A binder to this site on a bacterial beta/gamma crystallin 'Greek key' domain-containing protein faced a mixed chemical problem. Aromatic side chains, which tend to favor burial, lay on strands bordered by acidic loops, which need water or polar partners.

Target sequence: MLARLALPLLFIAAPAFAQEPMSGAEFEAYATGRTLTYAAEGGVFGTEQYLPGRRVIWAFTDDICKEGSWYEDRDMICFAYEDPSAPQCWKFWREGDGLKAQFEGDPAGTELSEVAQSDEPLRCPGPDVGV

Starting minibinder, 68 residues: MTAVAFVHRLSDNNYRVTMFFSSGRAMVEVFTREELEELLSMAAESGPPDADTEYFRVKLRLPESYRR

Modelled complex:
């Protein structure tokens, strides 16, 4: 009786995936109007500006921007850029003051965390994409 | 073409490589050590991690024809 009642409270308090991934509506409400920077262990992955209408502008750390869009597919948020037939799909969760994302193409988990947030547009020095 | 690779060492000669390309394409493959060392020779930054590192992220500059 005694030992069994104590163990669950100590070990299950906060597993990384205890909650369902964010829906498209939850993700839209969080992200739209913001520019978010994501990183993994080892450094910054990239920065994405979220526009009304589920549109995005994405940049790797090398400053060239790509336009794209996102949509909900089941419990994932899927992004399409230059090749819409090859979307990238991620599960997102709220974690602390930001987001955590897991790439669904890698069963062992390619994981990103939000490390910066801004209300300013992404700066894109590439050709004529600033419209 | 640029890419960011996430590399997880599975064993002495097997590495799971998840790559994200500037086109928006992604791939996941298992590389041998020789294949990984060839990939790391295309690192866009000086001083990339060596293949003995358990887990790392590396930025790459790849030919446009890389892996189709």
């Amino acid at each position: 009786m005694l030992a069994r009642l104590a163990l669950p409270l100590l070990f299950i308090a906060a597993p990384a995936f205890a909650q369902e991934p964010m829906s498209g509506a939850e993700f839209e409400a969080y992200a739209t109007g913001r520019t978010l920077t994501y990183a993994a262990e080892g450094g910054v992955f990239g920065t994405e500006q979220y526009l009304p209408g589920r549109r995005v502008i994405w940049a790797f750390t090398d400053d060239i921007c790509k336009e794209g869009s996102w949509y909900e597919d089941r419990d994932m948020i899927c992004f399409a850029y230059e090749d819409p037939s090859a979307p990238q799909c991620w599960k997102f969760w709220r974690e602390g003051d930001g987001l955590k994302a897991q790439f669904e193409g890698d069963p062992a988990g390619t994981e990103l965390s939000e490390v910066a947030q801004s209300d300013e547009p992404l700066r894109c020095p590439g050709p004529d994409v600033g419209v | 073409m640029t890419a960011v690779a996430f590399v997880h060492r599975l064993s002495d000669n097997n590495y799971r490589v998840t790559m994200f390309f500037s086109s928006g394409r992604a791939m996941v493959e298992v590389f041998t050590r020789e294949e990984l060392e060839e990939l790391l020779s295309m690192a866009a930054e000086s001083g990339p991690p060596d293949a003995d590192t358990e887990y790392f992220r590396v930025k790459l500059r790849l030919p446009e024809s890389y892996r189709r």

Every structure and binding outcome here was computed, and nothing was measured. In each round, a script mutated the parent sequence, meaning the best binder so far.

## Round 1

The first variant combined p.Phe6Tyr, p.Phe20Tyr, p.Gly24His and p.Tyr55Asn. Binder Phe6 had rested against target Ala40, Phe45 and Thr110, and binder Phe20 against a patch comprising target Phe45, Phe60, Gln88, Trp90, Phe103 and Thr110. The binder's Gly24 backbone had hydrogen-bonded to target Gln88, while its Tyr55 met target Glu41.

The variant was far inferior by the score and could not be placed reliably. Burying new hydroxyls may have been costly, although no mutation was tested alone.

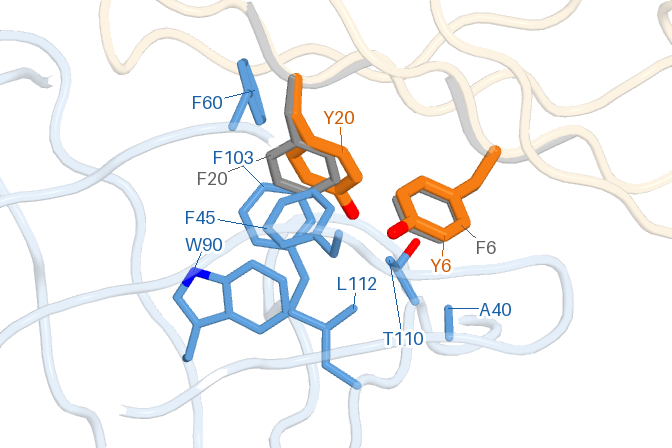
Mutations p.Phe20Tyr and p.Phe6Tyr, overlaid on the earlier pose, with old side chains gray, new ones orange and target residues, including Phe45 and Trp90, blue. In every panel, a dashed line is a polar contact in that particular model; a bond that most other predictions lack is treated as absent in the text.

## Round 2

Next came p.Thr2Val, p.Val4Ile, p.Phe20Trp and p.Phe21Tyr. In the binder, Phe20 had occupied the aromatic patch, Val4 had covered target Phe45 and Phe60, and Thr2 and Phe21 had grazed the latter.

By the score, this combination was inferior. Its binding geometry was uncertain, perhaps because larger side chains crowded the patch.

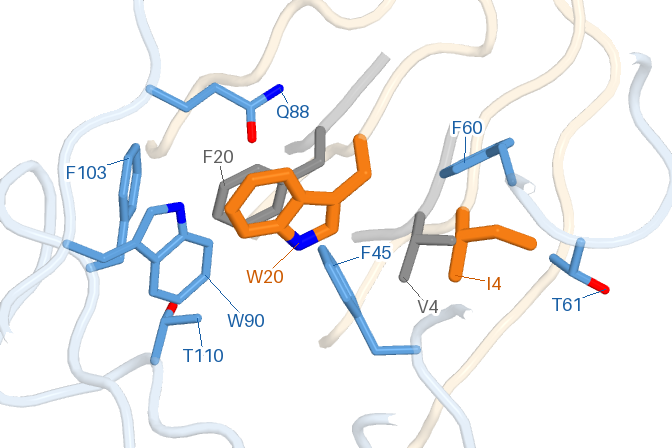
Mutations p.Phe20Trp and p.Val4Ile beside target Phe45, Phe60 and Trp90.

## Round 3

Alone, p.Phe20Ser replaced the strand 2 ring that had contacted target Phe45, Phe60, Trp90 and Phe103. The result was far inferior by the score, and no dependable pose emerged. A small polar side chain presumably could not replace that hydrophobic packing.

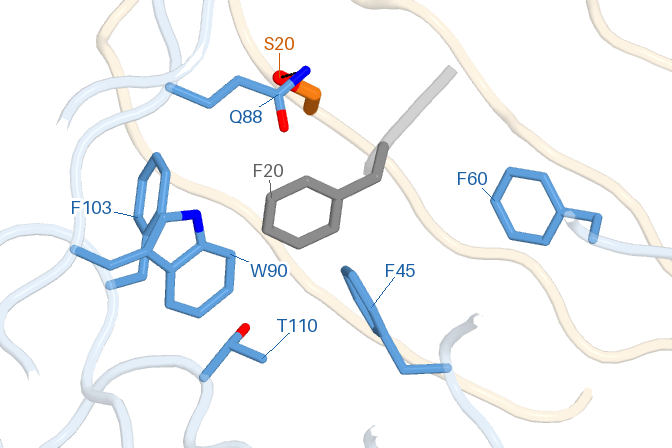
Mutation p.Phe20Ser among target Phe45, Phe60, Trp90 and Phe103.

## Round 4

This round joined p.Phe21Leu, p.Ala26Glu, p.Val28Ala and p.Lys59Leu. Binder Ala26, on strand 3, had lain against target Phe103. The others had made glancing contacts: Phe21 with target Phe60, Val28 with target Phe103, Gly105 and Asp106, and Lys59 with target Thr61 and Asp62.

The set proved far inferior by the score, with no reliable placement. A carboxylate beside target Phe103 was one plausible cause.

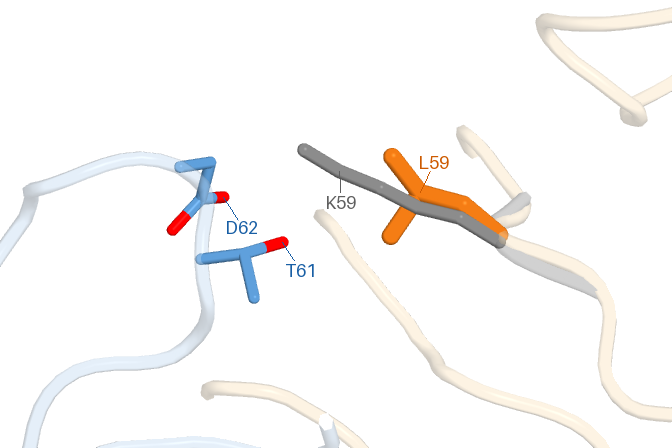
Mutation p.Lys59Leu, overlaid on the earlier pose, near target Thr61 and Asp62.

## Round 5

Strand 4 received p.Tyr55Arg and p.Arg57Gly. The old tyrosine had contacted target Glu41, while the old arginine had lain over target Gly43 and hydrogen-bonded to the flanking Gly42 and Val44 backbone.

Superior by the score, the pair became the parent sequence. Binder Gly57 formed a main-chain hydrogen bond with target Glu41, Arg55 brushed target Glu41 and Gly109, and binder Thr2 settled onto target Phe60. Closer backbone pairing may have helped, but the mutations were not separated.

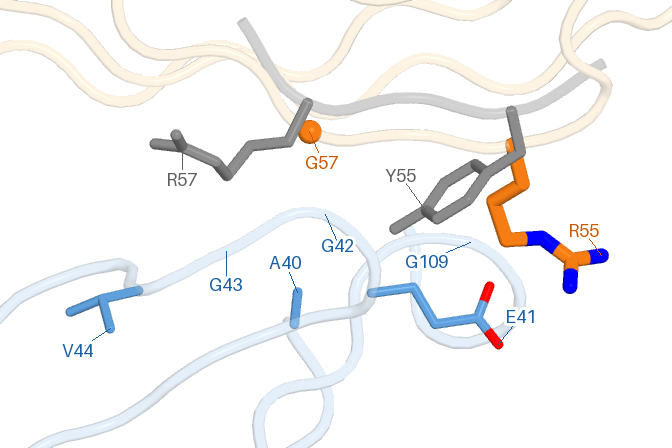
Mutations p.Arg57Gly and p.Tyr55Arg beside target Ala40 to Val44 and Gly109.

## Round 6

On strand 2, p.Arg16Asn accompanied p.Phe20Gly. The arginine had only skimmed target Asp106, whereas the ring had engaged the aromatic patch.

This variant was inferior by the score and adopted a different pose. Binder Asn16 met target Phe45 and hydrogen-bonded to target Gln88, while binder Gly20 scarcely reached target Ile64. Losing the ring probably allowed the rearrangement.

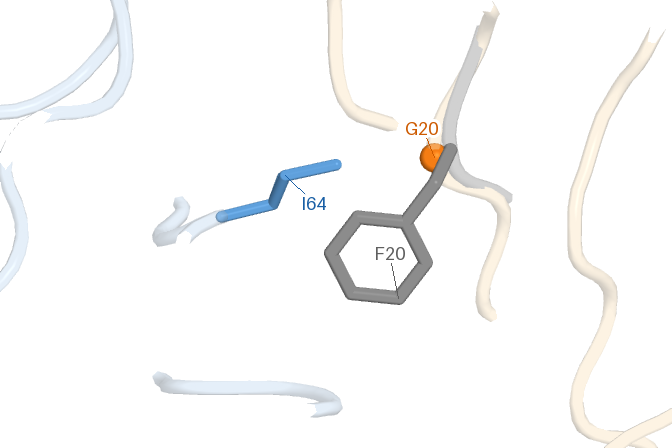
Mutation p.Phe20Gly near target Ile64, with the old binder overlaid on the new pose.

## Round 7

Mutations p.Ala3Val, p.Ala26Val, p.Ala51Pro and p.Arg61Asn came together. Binder Ala3 had grazed target Phe60 and binder Ala26 had contacted target Phe103; the other two lacked stable partners.

The score ranked this variant inferior. Binder Val26 reached target Gln88 and Phe103, and binder Arg16 leaned on target Asp106, but the other mutated residues made no lasting contact. These contacts did not explain the decline.

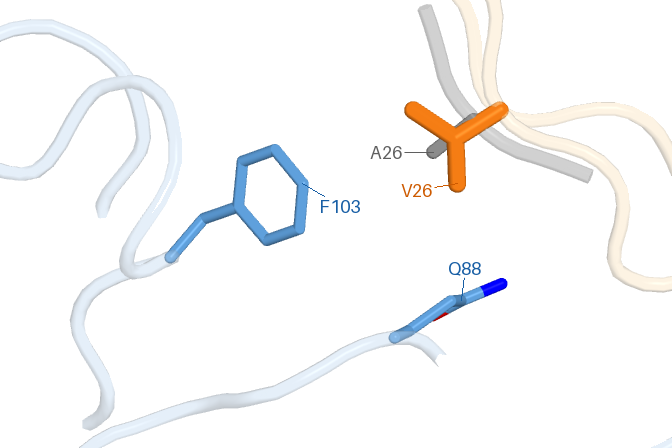
Mutation p.Ala26Val beside target Gln88 and Phe103.

## Round 8

The single mutation p.Arg25Asn altered a strand 3 residue that had lightly touched target Gln88. It was inferior by the score. Asparagine made similarly faint contact with target Asp83 and Gln88, so the loss of positive charge near an acidic loop offered only a tentative explanation.

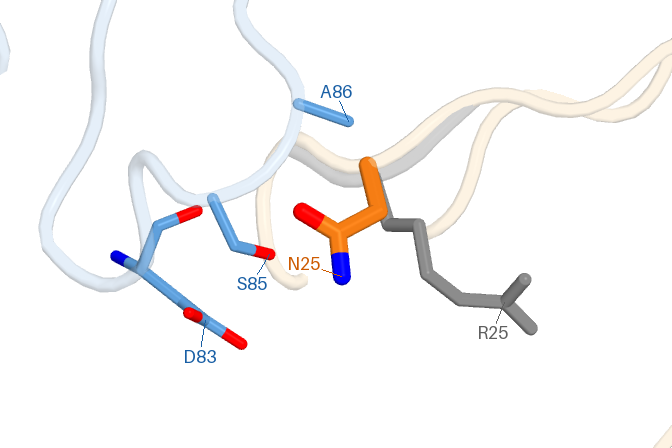
Mutation p.Arg25Asn near target Asp83, Ser85 and Ala86.

## Round 9

This variant carried p.Ser22Thr, p.Gly57Val, p.Arg61Asn and p.Ser65Asn. Binder loop residue Ser22 had contacted target Phe60, and binder Gly57 had paired with the target Glu41 backbone. The other two had no consistent contacts.

The combination was superior by the score and was carried forward. Binder Thr22 hydrogen-bonded to target Asp63 and nestled against target Ile64 and Lys66, whereas Val57 merely brushed target Ala40 and Glu41. Binder Thr18 gained packing with target Asp106 and Thr110, as did binder Ser23 with target Glu82. Threonine's hydroxyl and methyl plausibly suited this mixed surface, though its contribution was not isolated.

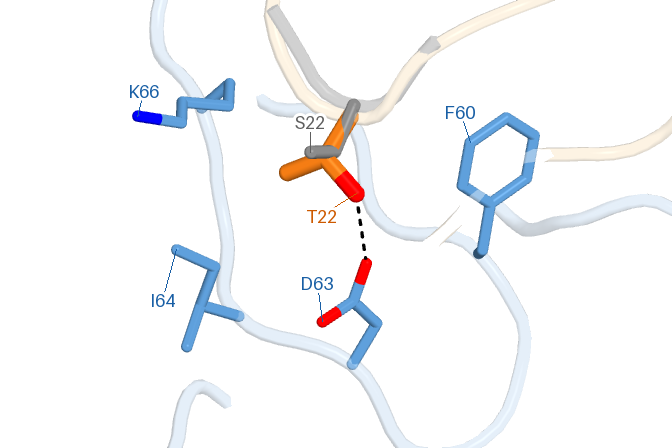
Mutation p.Ser22Thr among target Phe60, Asp63, Ile64 and Lys66.

## Round 10

With p.Val57Met, strand 4 exchanged a residue that had hardly reached target Ala40 and Glu41. Methionine was superior by the score and entered the parent sequence. It lay against target Gly43 and Phe45, although binder Thr18 lost its packing with target Thr110. The longer, flexible chain apparently reached nonpolar surface that valine could not.

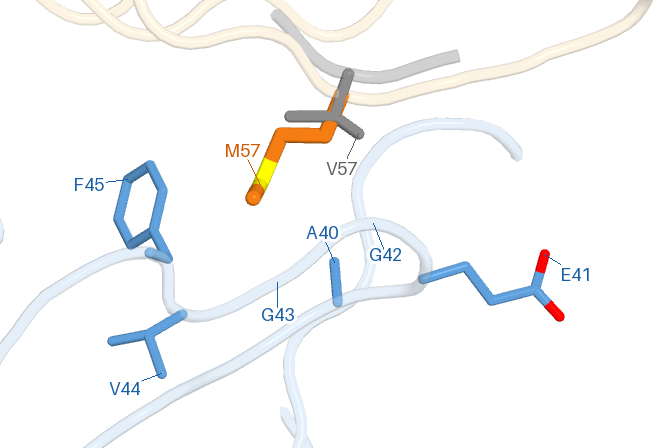
Mutation p.Val57Met alongside target Ala40 to Phe45.

## Round 11

Here p.Val4Tyr was paired with p.Ser23His. The valine had covered target Phe45 and Phe60, and the loop serine had held target Glu82 through packing and a main-chain hydrogen bond.

By the score, the pair was inferior. Tyrosine kept valine's partners, but histidine only skimmed target Lys66 and Glu82. Binder Thr2 lost its contacts with target Phe60 and Asp63. These losses may have outweighed new contacts between binder His8 and target Asp106, Ala108 and Gly109.

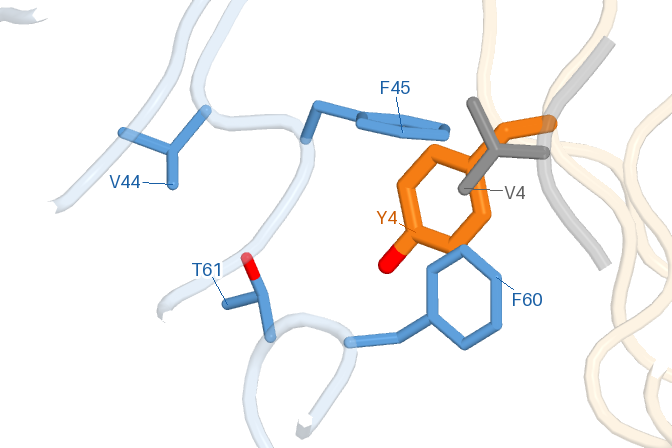
Mutation p.Val4Tyr beside target Phe45 and Phe60.

## Round 12

On its own, p.Ser23Val replaced the serine bonded to target Glu82. Valine proved inferior by the score and only grazed target Lys66 and Asp83. Binder Thr22 shifted from target Ile64 and Lys66 to Phe60, while binder Thr18 lost packing with target Asp106 and binder Ala26 gained it with target Gln88. As with histidine, a bulkier residue may have disturbed the loop's backbone pairing.

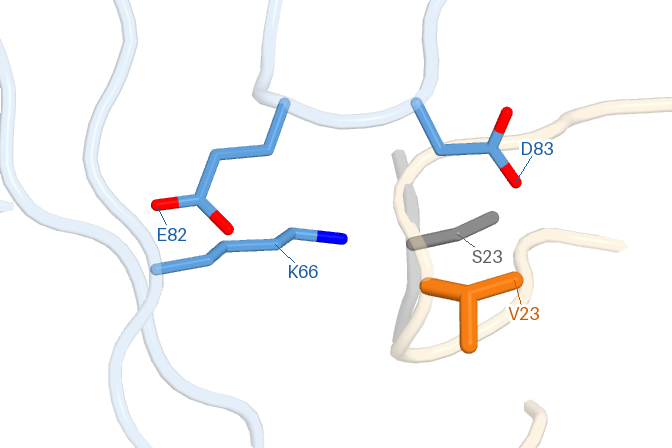
Mutation p.Ser23Val near target Lys66, Glu82 and Asp83.

## Round 13

Mutation p.Met57Phe put a ring where methionine had contacted target Gly43 and Phe45. The outcome was inferior by the score, although phenylalanine kept both partners and added target Ala40 and Val44. Contacts alone did not account for this; a rigid ring may have fitted less comfortably.

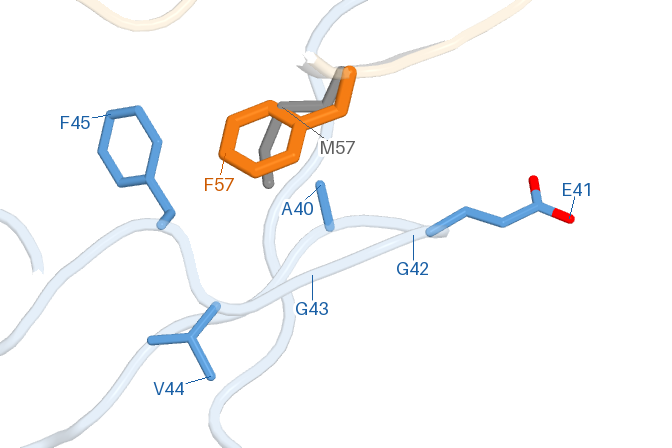
Mutation p.Met57Phe alongside target Ala40 to Phe45.

## Round 14

The next set comprised p.Thr22Ser, p.Val28Ile, p.Thr53Gly and p.Tyr66Leu. Binder Thr22 had engaged target Asp63, Ile64 and Lys66, and binder Val28 had met target Gly105. The other two, both in loops, had no persistent target contact.

This variant was far inferior by the score. Serine returned to target Phe60, isoleucine retained target Gly105, and binder Thr18 lost packing with target Asp106. This supported a role for threonine at position 22, although the other mutations could have affected the binder's fold.

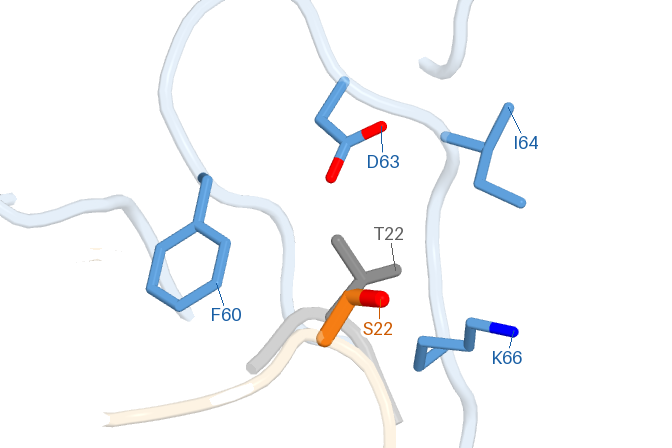
Mutation p.Thr22Ser among target Phe60, Asp63, Ile64 and Lys66.

## Round 15

Strands 1 and 2 received p.Phe6His and p.Thr18Gln. The phenylalanine had contacted target Ala40, Phe45, Thr110 and Leu112, while the threonine had touched target Phe103 and hydrogen-bonded to target Asp106.

The score placed the pair as far inferior. Histidine retained only target Thr110, now with a hydrogen bond, and glutamine only target Phe103. Contacts also shifted elsewhere, with binder Thr22 leaving target Ile64 and Lys66. Reduced hydrophobic coverage and the lost aspartate bond may both have contributed.

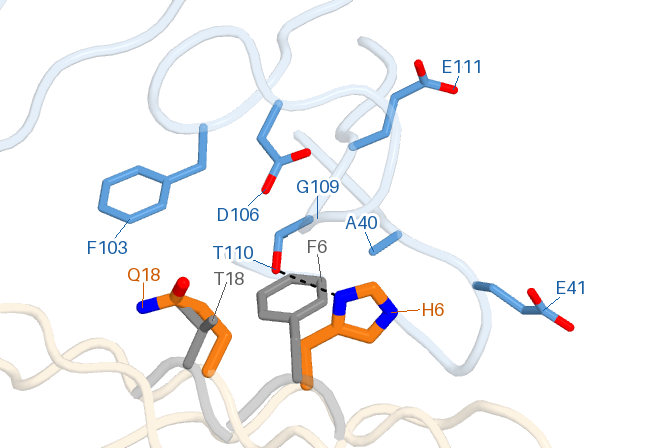
Mutations p.Phe6His and p.Thr18Gln near target Ala40, Phe103, Asp106 and Thr110.

## Round 16

Mutation p.Arg16Glu came with p.Met57Val. The arginine had formed a salt bridge with target Asp106, and the methionine had covered target Gly43 and Phe45.

The result was inferior by the score. Glutamate placed a like charge near target Asp106, and valine just reached target Ala40 and Gly42. Binder Thr18 and Val28 lost packing with target Asp106 and Gly105, respectively. Repulsion probably compounded the loss of methionine's reach.

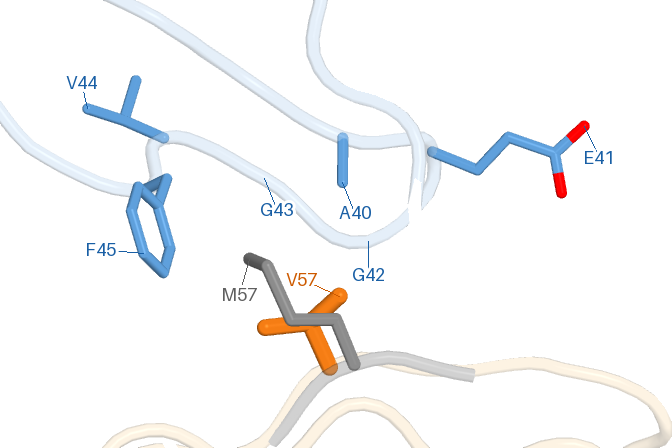
Mutation p.Met57Val alongside target Ala40 to Phe45.

## What the predictions favored

The best design came from round 10 and retained the changes of rounds 5 and 9 except at position 57. It differed from the start by p.Ser22Thr, p.Tyr55Arg, p.Arg57Met, p.Arg61Asn and p.Ser65Asn, was far superior to it by the score, and had a confidently predicted interface.

Final sequence: MTAVAFVHRLSDNNYRVTMFFTSGRAMVEVFTREELEELLSMAAESGPPDADTERFMVKLNLPENYRR

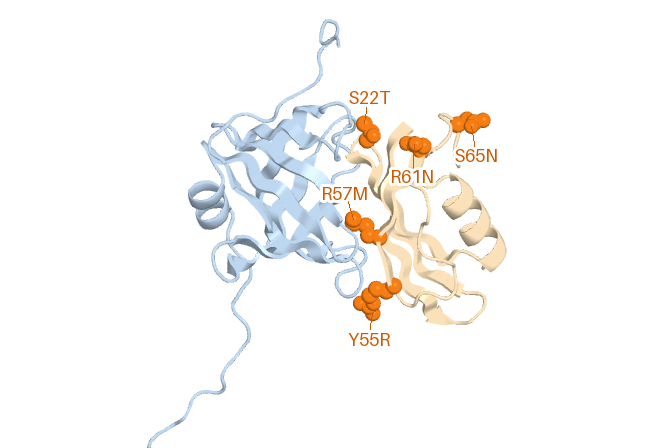
The final complex, with the target pale blue, the binder pale orange and side chains differing from the start as orange spheres.

The predictions favored a hydrophobic binder center, with Phe20 on the target's aromatic patch, supported by Phe6, compact Val4 and Ala26, and flexible Met57 reaching target Phe45. Around it, they favored partners for the acidic loops: binder Thr2 and Thr22 for target Asp63, small Ser23 for the target Glu82 backbone, and binder Arg16 and Thr18 for target Asp106. Keeping binder Arg25 was also preferred.

They disfavored removing the ring at binder position 20, adding bulk at 23, and replacing methionine at 57 with valine or phenylalanine. Less certainly, since the evidence came from combined mutations, they also disfavored enlarging positions 4, 20 or 26, placing more polar rings at 6, and introducing negative charge beside target Phe103 or Asp106.